# Designing a minibinder against an Actinomycetota tRNA adenosine deaminase

Target, the deaminase: MAEDFGIIAWHEEGRWNVAELTHARDLGSIMDQLNSQATNGGAIALIAIEEDYFLVARALGSHMQMMISDVTYALESDLASDLIEALDLPFPEEDDDSQPGGDIDLLSDLGMSAMELEALCDDPELFPDEQLDAIASKLGFGNQFAELYEGQ

Starting binder: MSREEIKEAVREFAKEKVAQGISYEEAQRLLEEELERARREGASDSKLNLARQFFKTYGTRYYRRAQ

Predicted starting complex, target first:
């Protein structure tokens, strides 16, 4: 069974720094780690949950934005359910279609539009870790993401 | 069967068919045979559709990775 994988990325002095995120299933811990790492450019968490879904969270100052690749995982995942509640989104119905939810435009100023992120969520051939790799590459820290992923 | 149990069963089904060298299209047909048996045994339409959705999601990924 695939493991969970998460990273925190933050920009300092013209470069990206990337570190492994711990407690990837605990939304409070994710938010705490983001807030502790946020700097002038803020901090971004990229988290893949098994082979099922990914989430992205971003802290900038006291502002937090979050998105999930597929809201229907709230029907079985405590993390996804907690995120849906935190975003004040409708809880999914059993027969709802897979669809992303939350702040889908949270990376727009960094070069990934809401449309691009939505297209990644909809790509039927990518696993969550591959979807995150595409995000990391687009934002400019793909090599650092890949190094941490390979070291797990 | 719960949603999570259906997901895990479909994932294992897809992994097994990939390992056996059965094509995606044939695996999809075999899944439909299993679902028809489940329907006759009382499984709801919503659970059958959920199984189809999970096979499309996870099966597509596993078959792509095997190529």
């Amino acid at each position: 069974m695939a493991e969970d994988f998460g990273i925190i990325a933050w920009h300092e002095e013209g470069r990206w720094n990337v570190a492994e995120l711990t407690h990837a299933r605990d939304l409070g811990s994710i938010m705490d780690q983001l807030n502790s790492q946020a700097t002038n450019g803020g901090a971004i968490a990229l988290i893949a949950i098994e082979e099922d879904y990914f989430l992205v969270a971003r802290a900038l100052g006291s502002h937090m934005q979050m998105m999930i690749s597929d809201v229907t995982y709230a029907l079985e995942s405590d993390l996804a359910s907690d995120l849906i509640e935190a975003l004040d989104l409708p809880f999914p119905e059993e027969d709802d279609d897979s669809q992303p939810g939350g702040d889908i435009d949270l990376l727009s100023d960094l070069g990934m539009s809401a449309m691009e992120l939505e297209a990644l969520c909809d790509d039927p051939e990518l696993f969550p870790d591959e979807q995150l790799d595409a995000i990391a590459s687009k934002l400019g820290f793909g090599n650092q993401f890949a190094e941490l992923y390979e070291g797990q | 069967m719960s949603r999570e149990e259906i997901k895990e069963a479909v994932r294992e089904f897809a992994k097994e068919k990939v390992a056996q060298g059965i094509s995606y299209e044939e695996a999809q047909r075999l899944l439909e045979e299993e679902l028809e048996r489940a329907r006759r045994e009382g499984a709801s339409d919503s659970k059958l559709n959920l199984a189809r959705q999970f096979f499309k999601t996870y099966g597509t990924r596993y078959y792509r990775r095997a190529q």

The site is acidic. Binder helix 1 faces the target's E51, D52 and helical E76. Binder helix 3 meets E51, D52, Y73, the P124–F127 loop and E130 just beyond it. All structures and binding outcomes here are computed predictions, and none comes from an experiment.

Each step mutates the binder and is judged against the incumbent, the best design so far.

## Helix 3 and the P124–F127 loop

Step 1, R61S, is predicted to impair binding severely. The binder's R61 hydrogen-bonds to the target backbone at E51 and L126 and lies along E125, L126 and F127. The mutant cannot be placed reliably, but serine is presumably too short to span these loops.

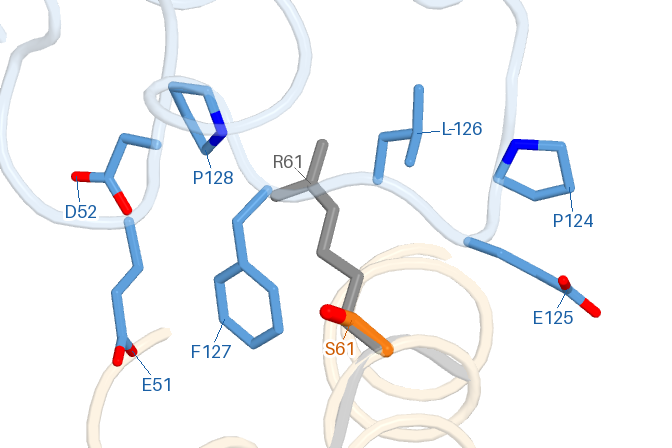
R61S overlaid on the incumbent's pose near E51 and P124–P128, with the old side chain gray, the new one orange and target residues blue. Each close-up shows one of several predicted models, with close polar atoms joined by dashes; the text goes by what most predictions agree on, which may be fewer bonds.

In step 2, T60S is expected to reduce affinity. The binder's T60 rests against the target's P124 and E125. Serine lacks its methyl group, but the mutant's pose is too uncertain to establish a cause.

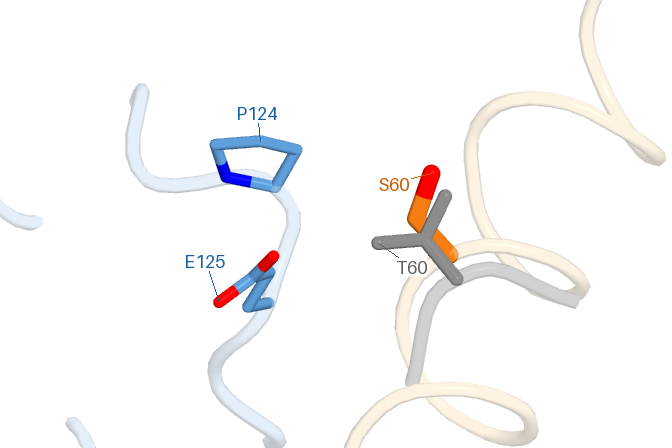
T60S beside target P124 and E125.

Step 3, R11F+R64Y, is predicted to be strongly deleterious. On helix 1, R11 forms a salt bridge with the target's E51; on helix 3, R64 pairs with E130 and hydrogen-bonds to the E125 backbone. No dependable pose emerges. Losing positive charge probably matters, though neither mutation can be blamed individually.

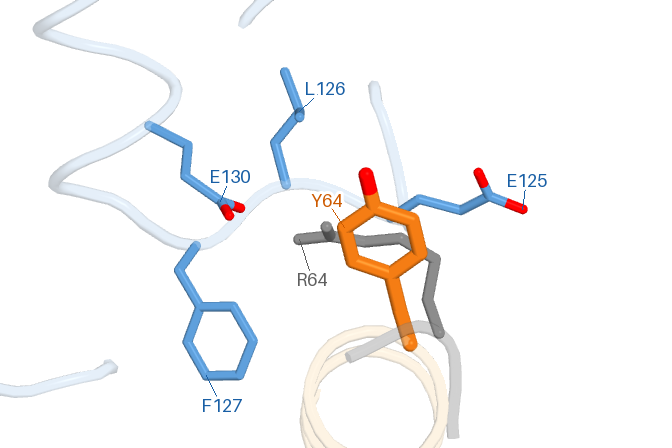
R64Y overlaid on the incumbent's pose near target E125–F127 and E130.

With E4Q+Y62L in step 4, predicted affinity decreases. The binder's E4 only grazes the target's E76, whereas Y62 hydrogen-bonds to E51 and leans on F127. Leucine lacks both ring and hydroxyl, making it the likelier cause, but the pose is unresolved and the mutations are confounded.

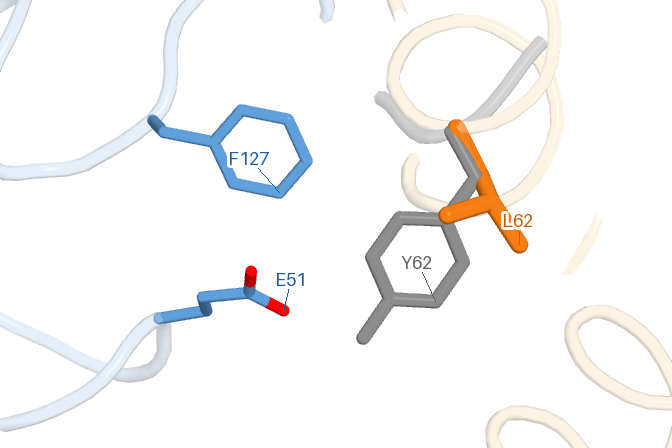
Y62L beside target E51 and F127.

Step 5, F54D+R64M, is expected to hurt considerably. The binder's F54 only skims the target's E76, and aspartate brings like charge near it. Methionine keeps much of R64's length but cannot form its salt bridge with E130. Either could explain the failure to find a clear pose.

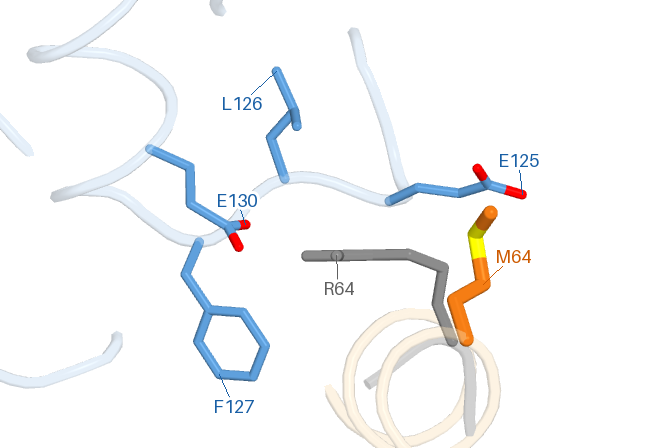
R64M overlaid on the incumbent's pose near target E125–F127 and E130.

E8N+R65H, step 6, is predicted to be neutral. Asparagine removes a like charge near the target's E50 and makes no lasting contact. H65 stays against F127 and replaces R65's salt bridge to E130 with a hydrogen bond, while the binder's R64 trades its backbone hydrogen bond at E125 for a salt bridge. These exchanges may balance out, and the starting design remains the incumbent.

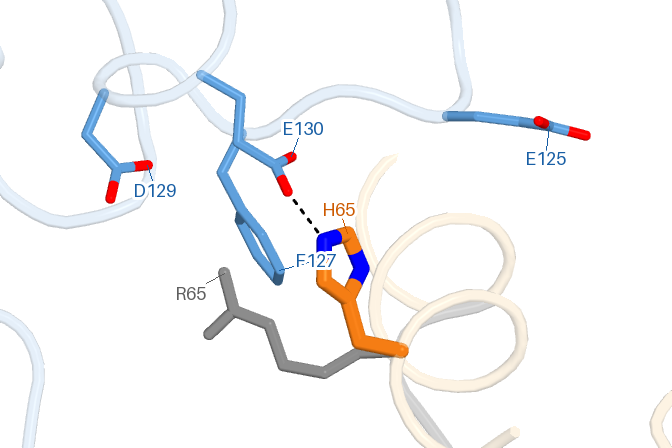
R65H among target E125, F127, D129 and E130.

## Around E76 and E51

Step 7, E4K, leaves predicted affinity about the same. K4 settles against the target's E76, but the binder's K7 loses close contact there, and R3 leaves L75 and E76 for T72, E94 and D96. Contacts seem to be redistributed without net gain, and the mutation is not kept.

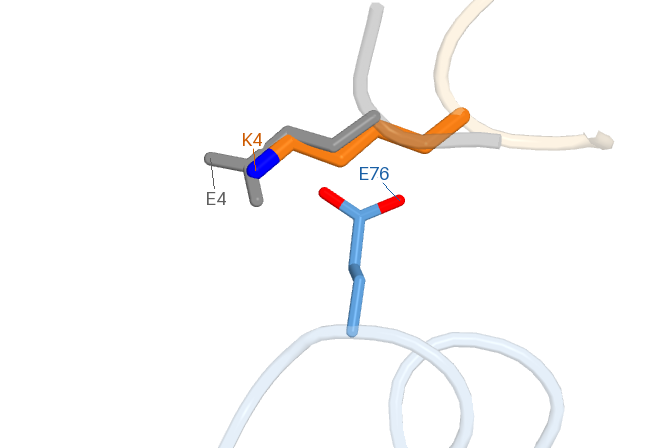
E4K beside target E76.

F54W+R61Q in step 8 is predicted to impair binding greatly, and the pose is uncertain. Tryptophan adds bulk at the edge of the interface near the target's E76. Glutamine can donate hydrogen bonds but lacks R61's reach and charge. That fits the serine result, although tryptophan may contribute.

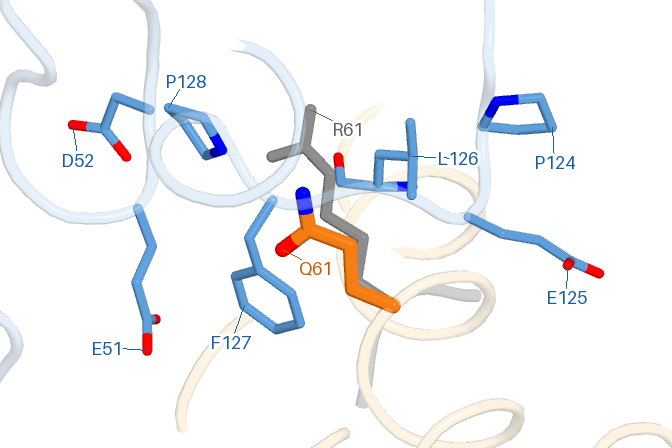
R61Q overlaid on the incumbent's pose near target E51, D52 and P124–P128.

Step 9, K7R, is expected to reduce affinity. The binder's K7 forms salt bridges with the target's D52 and E76. Arginine keeps the charge, so its broader tip may fit poorly in these surroundings, but there is no reliable pose to confirm this.

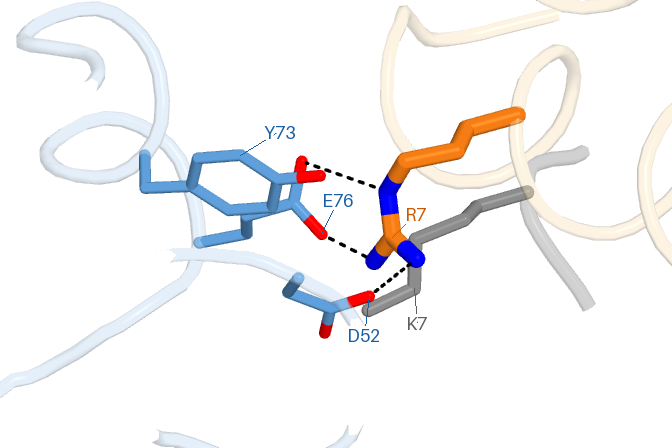
K7R among target D52, Y73 and E76.

Predicted affinity falls sharply with K7T in step 10. The mutant's placement is unclear, but a short, neutral threonine cannot reproduce lysine's salt bridges to the target's D52 and E76, which plausibly explains the larger penalty.

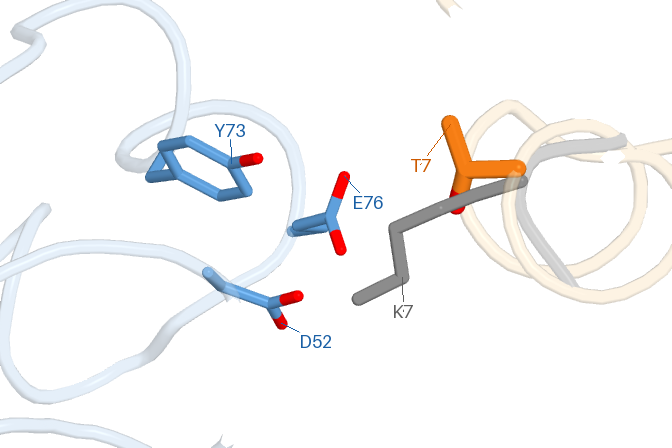
K7T overlaid on the incumbent's pose near target D52, Y73 and E76.

K15R, step 11, is expected neither to help nor to hurt. Both side chains merely brush the target's E51 from helix 1, so the swap changes little at the interface.

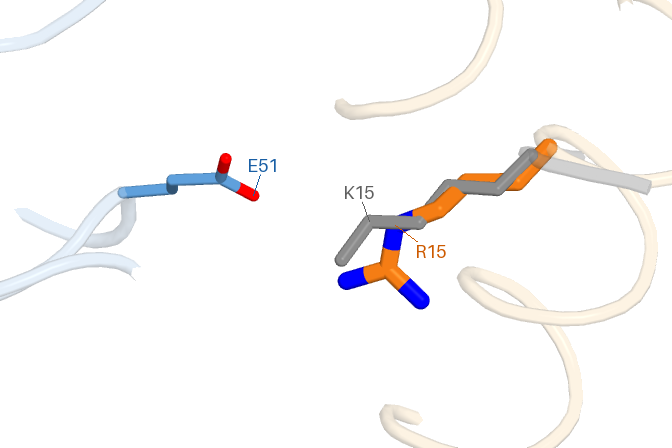
K15R near target E51.

Step 12, K15L+R61Q, is predicted to be deleterious and yields no trustworthy pose. The binder's K15 is peripheral, so suspicion falls on losing R61's hold on the target's E51 and L126 backbone, though glutamine is again not tested alone.

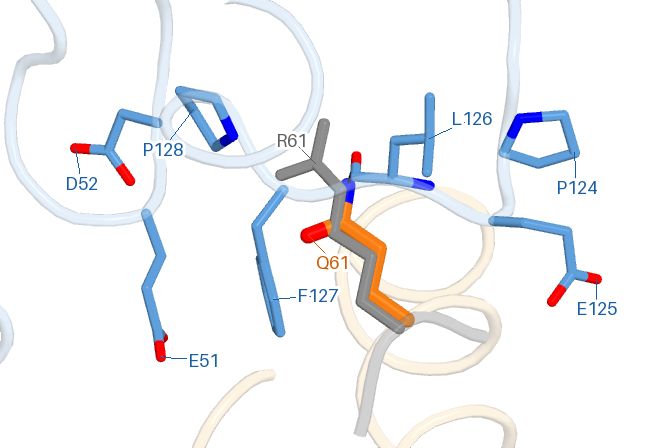
R61Q near target E51, D52 and P124–P128.

## Helix 3 near Y73 and F127

Step 13, T57K, is predicted to improve binding. The binder's T57 hardly reaches the target's P124, while the longer lysine lies against Y73 and forms a salt bridge with D70. Added reach and complementary charge probably account for the gain. This design becomes the incumbent.

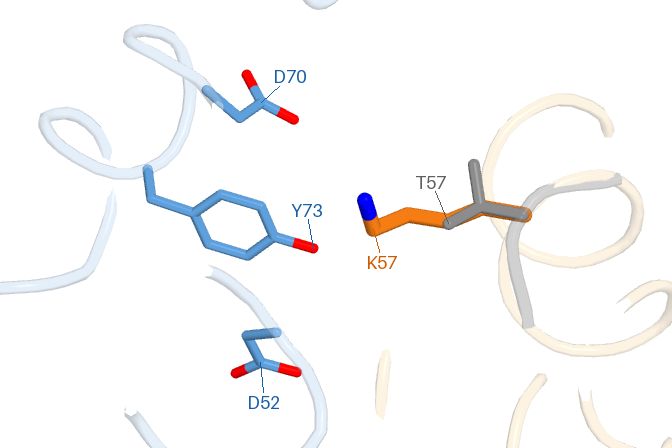
T57K among target D52, D70 and Y73.

Y62V, step 14, is expected to reduce affinity markedly. Valine offers neither a hydroxyl for the target's E51 nor a ring for F127, and it favors helices poorly. The pose is undetermined, but this single mutation supports the suspicion raised by Y62L.

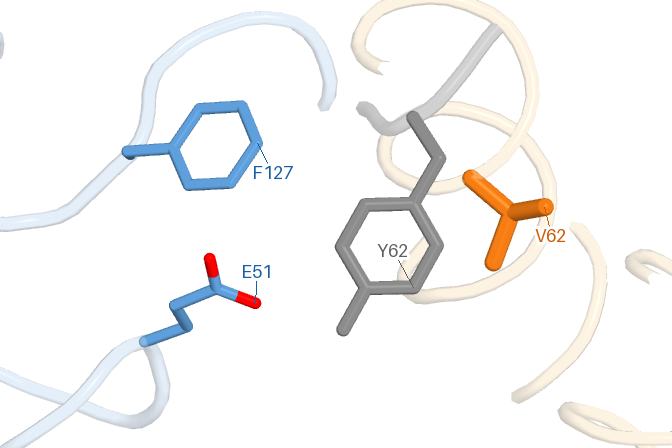
Y62V beside target E51 and F127.

## The E76 helix and the loop at P124

In step 15, E4K+K7R is predicted to improve binding greatly. K4 lies against the target's E76, as E4 does in the incumbent, but with complementary charge. R7 gives up K7's salt bridge to D52, keeps the one to E76, and both touches and hydrogen-bonds to Y73. The binder's R3 moves from L75 and E76 to T72, and its salt bridge with E94 gives way to a backbone hydrogen bond.

Separately, on the starting design, E4K is predicted to be neutral and K7R deleterious. The two may cooperate to reseat helix 1, or may depend on K57. Both are carried into the new incumbent.

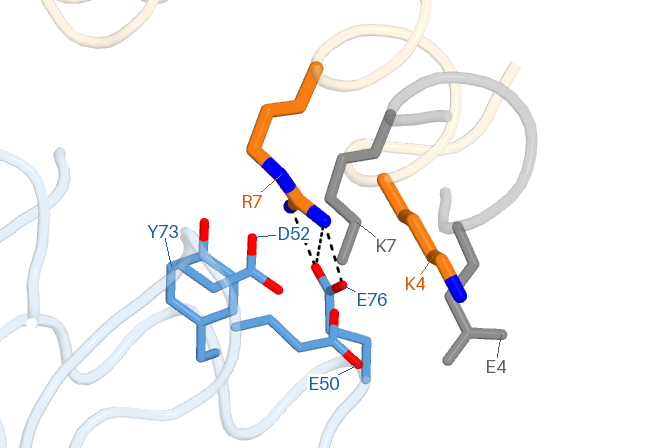
E4K+K7R among target E50, D52, Y73 and E76.

Step 16 revisits T60S, which is now predicted to be neutral. Serine keeps contact with the target's P124 and loses E125. The improved interface may tolerate a loss that the starting design does not. T60 stays.

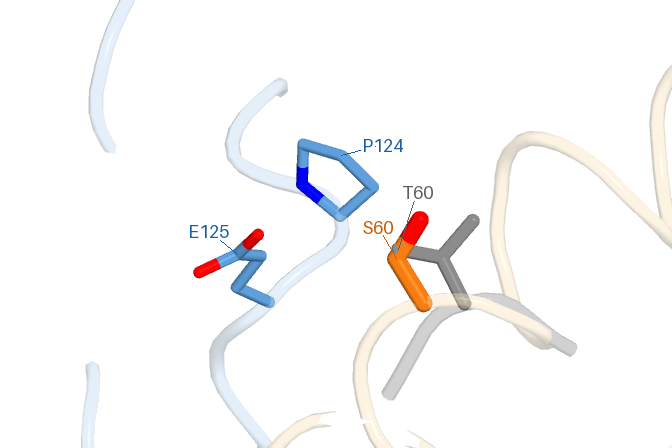
T60S next to target P124 and E125.

With K4Y in step 17, predicted affinity decreases steeply. Tyrosine still rests on the target's E76, so the contacts do not explain the drop. Positive charge may matter here once R7 is present.

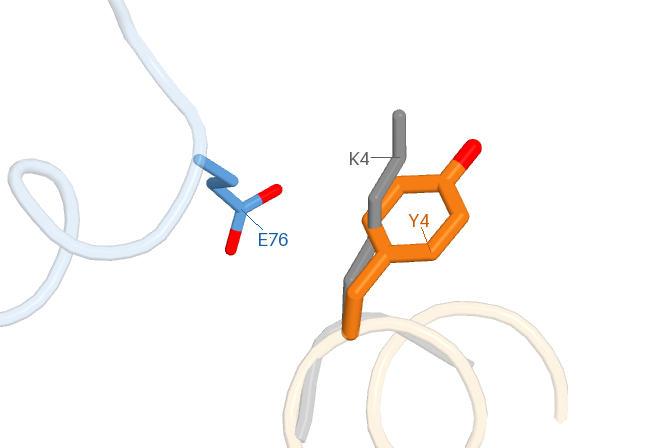
K4Y beside target E76.

## What the target wants

The best design carries E4K+K7R+T57K. It has a confidently modelled interface and is predicted to bind far better than the start.

Final binder: MSRKEIREAVREFAKEKVAQGISYEEAQRLLEEELERARREGASDSKLNLARQFFKKYGTRYYRRAQ

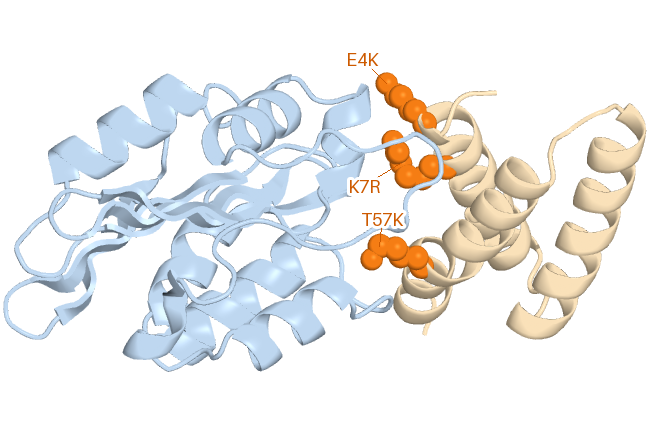
The final complex, with the target pale blue, the binder pale orange and side chains that differ from the start as orange spheres.

The predictions favor long, positive side chains facing this acidic surface. On binder helix 1, they favor K4 and R7 together, against the target's E76 and Y73. On helix 3, they favor lysine at 57, although in the final model it rests against the target's S98, so its D70 salt bridge is not a fixed feature.

They also favor keeping the binder's R61, to reach the target backbone at E51 and L126, and Y62, to hydrogen-bond with E51 and cover F127. R11 and R64 pair with target carboxylates and look worth keeping, though neither is tested alone. Binder positions 8, 15 and 65 accept the polar replacements tried, while serine at 60 is tolerated only in the improved design.

The changes to avoid, by these predictions, are short or neutral residues at binder positions 7 and 61, aliphatic residues at 62, tyrosine at 4, and arginine at 7 without its accompanying mutations.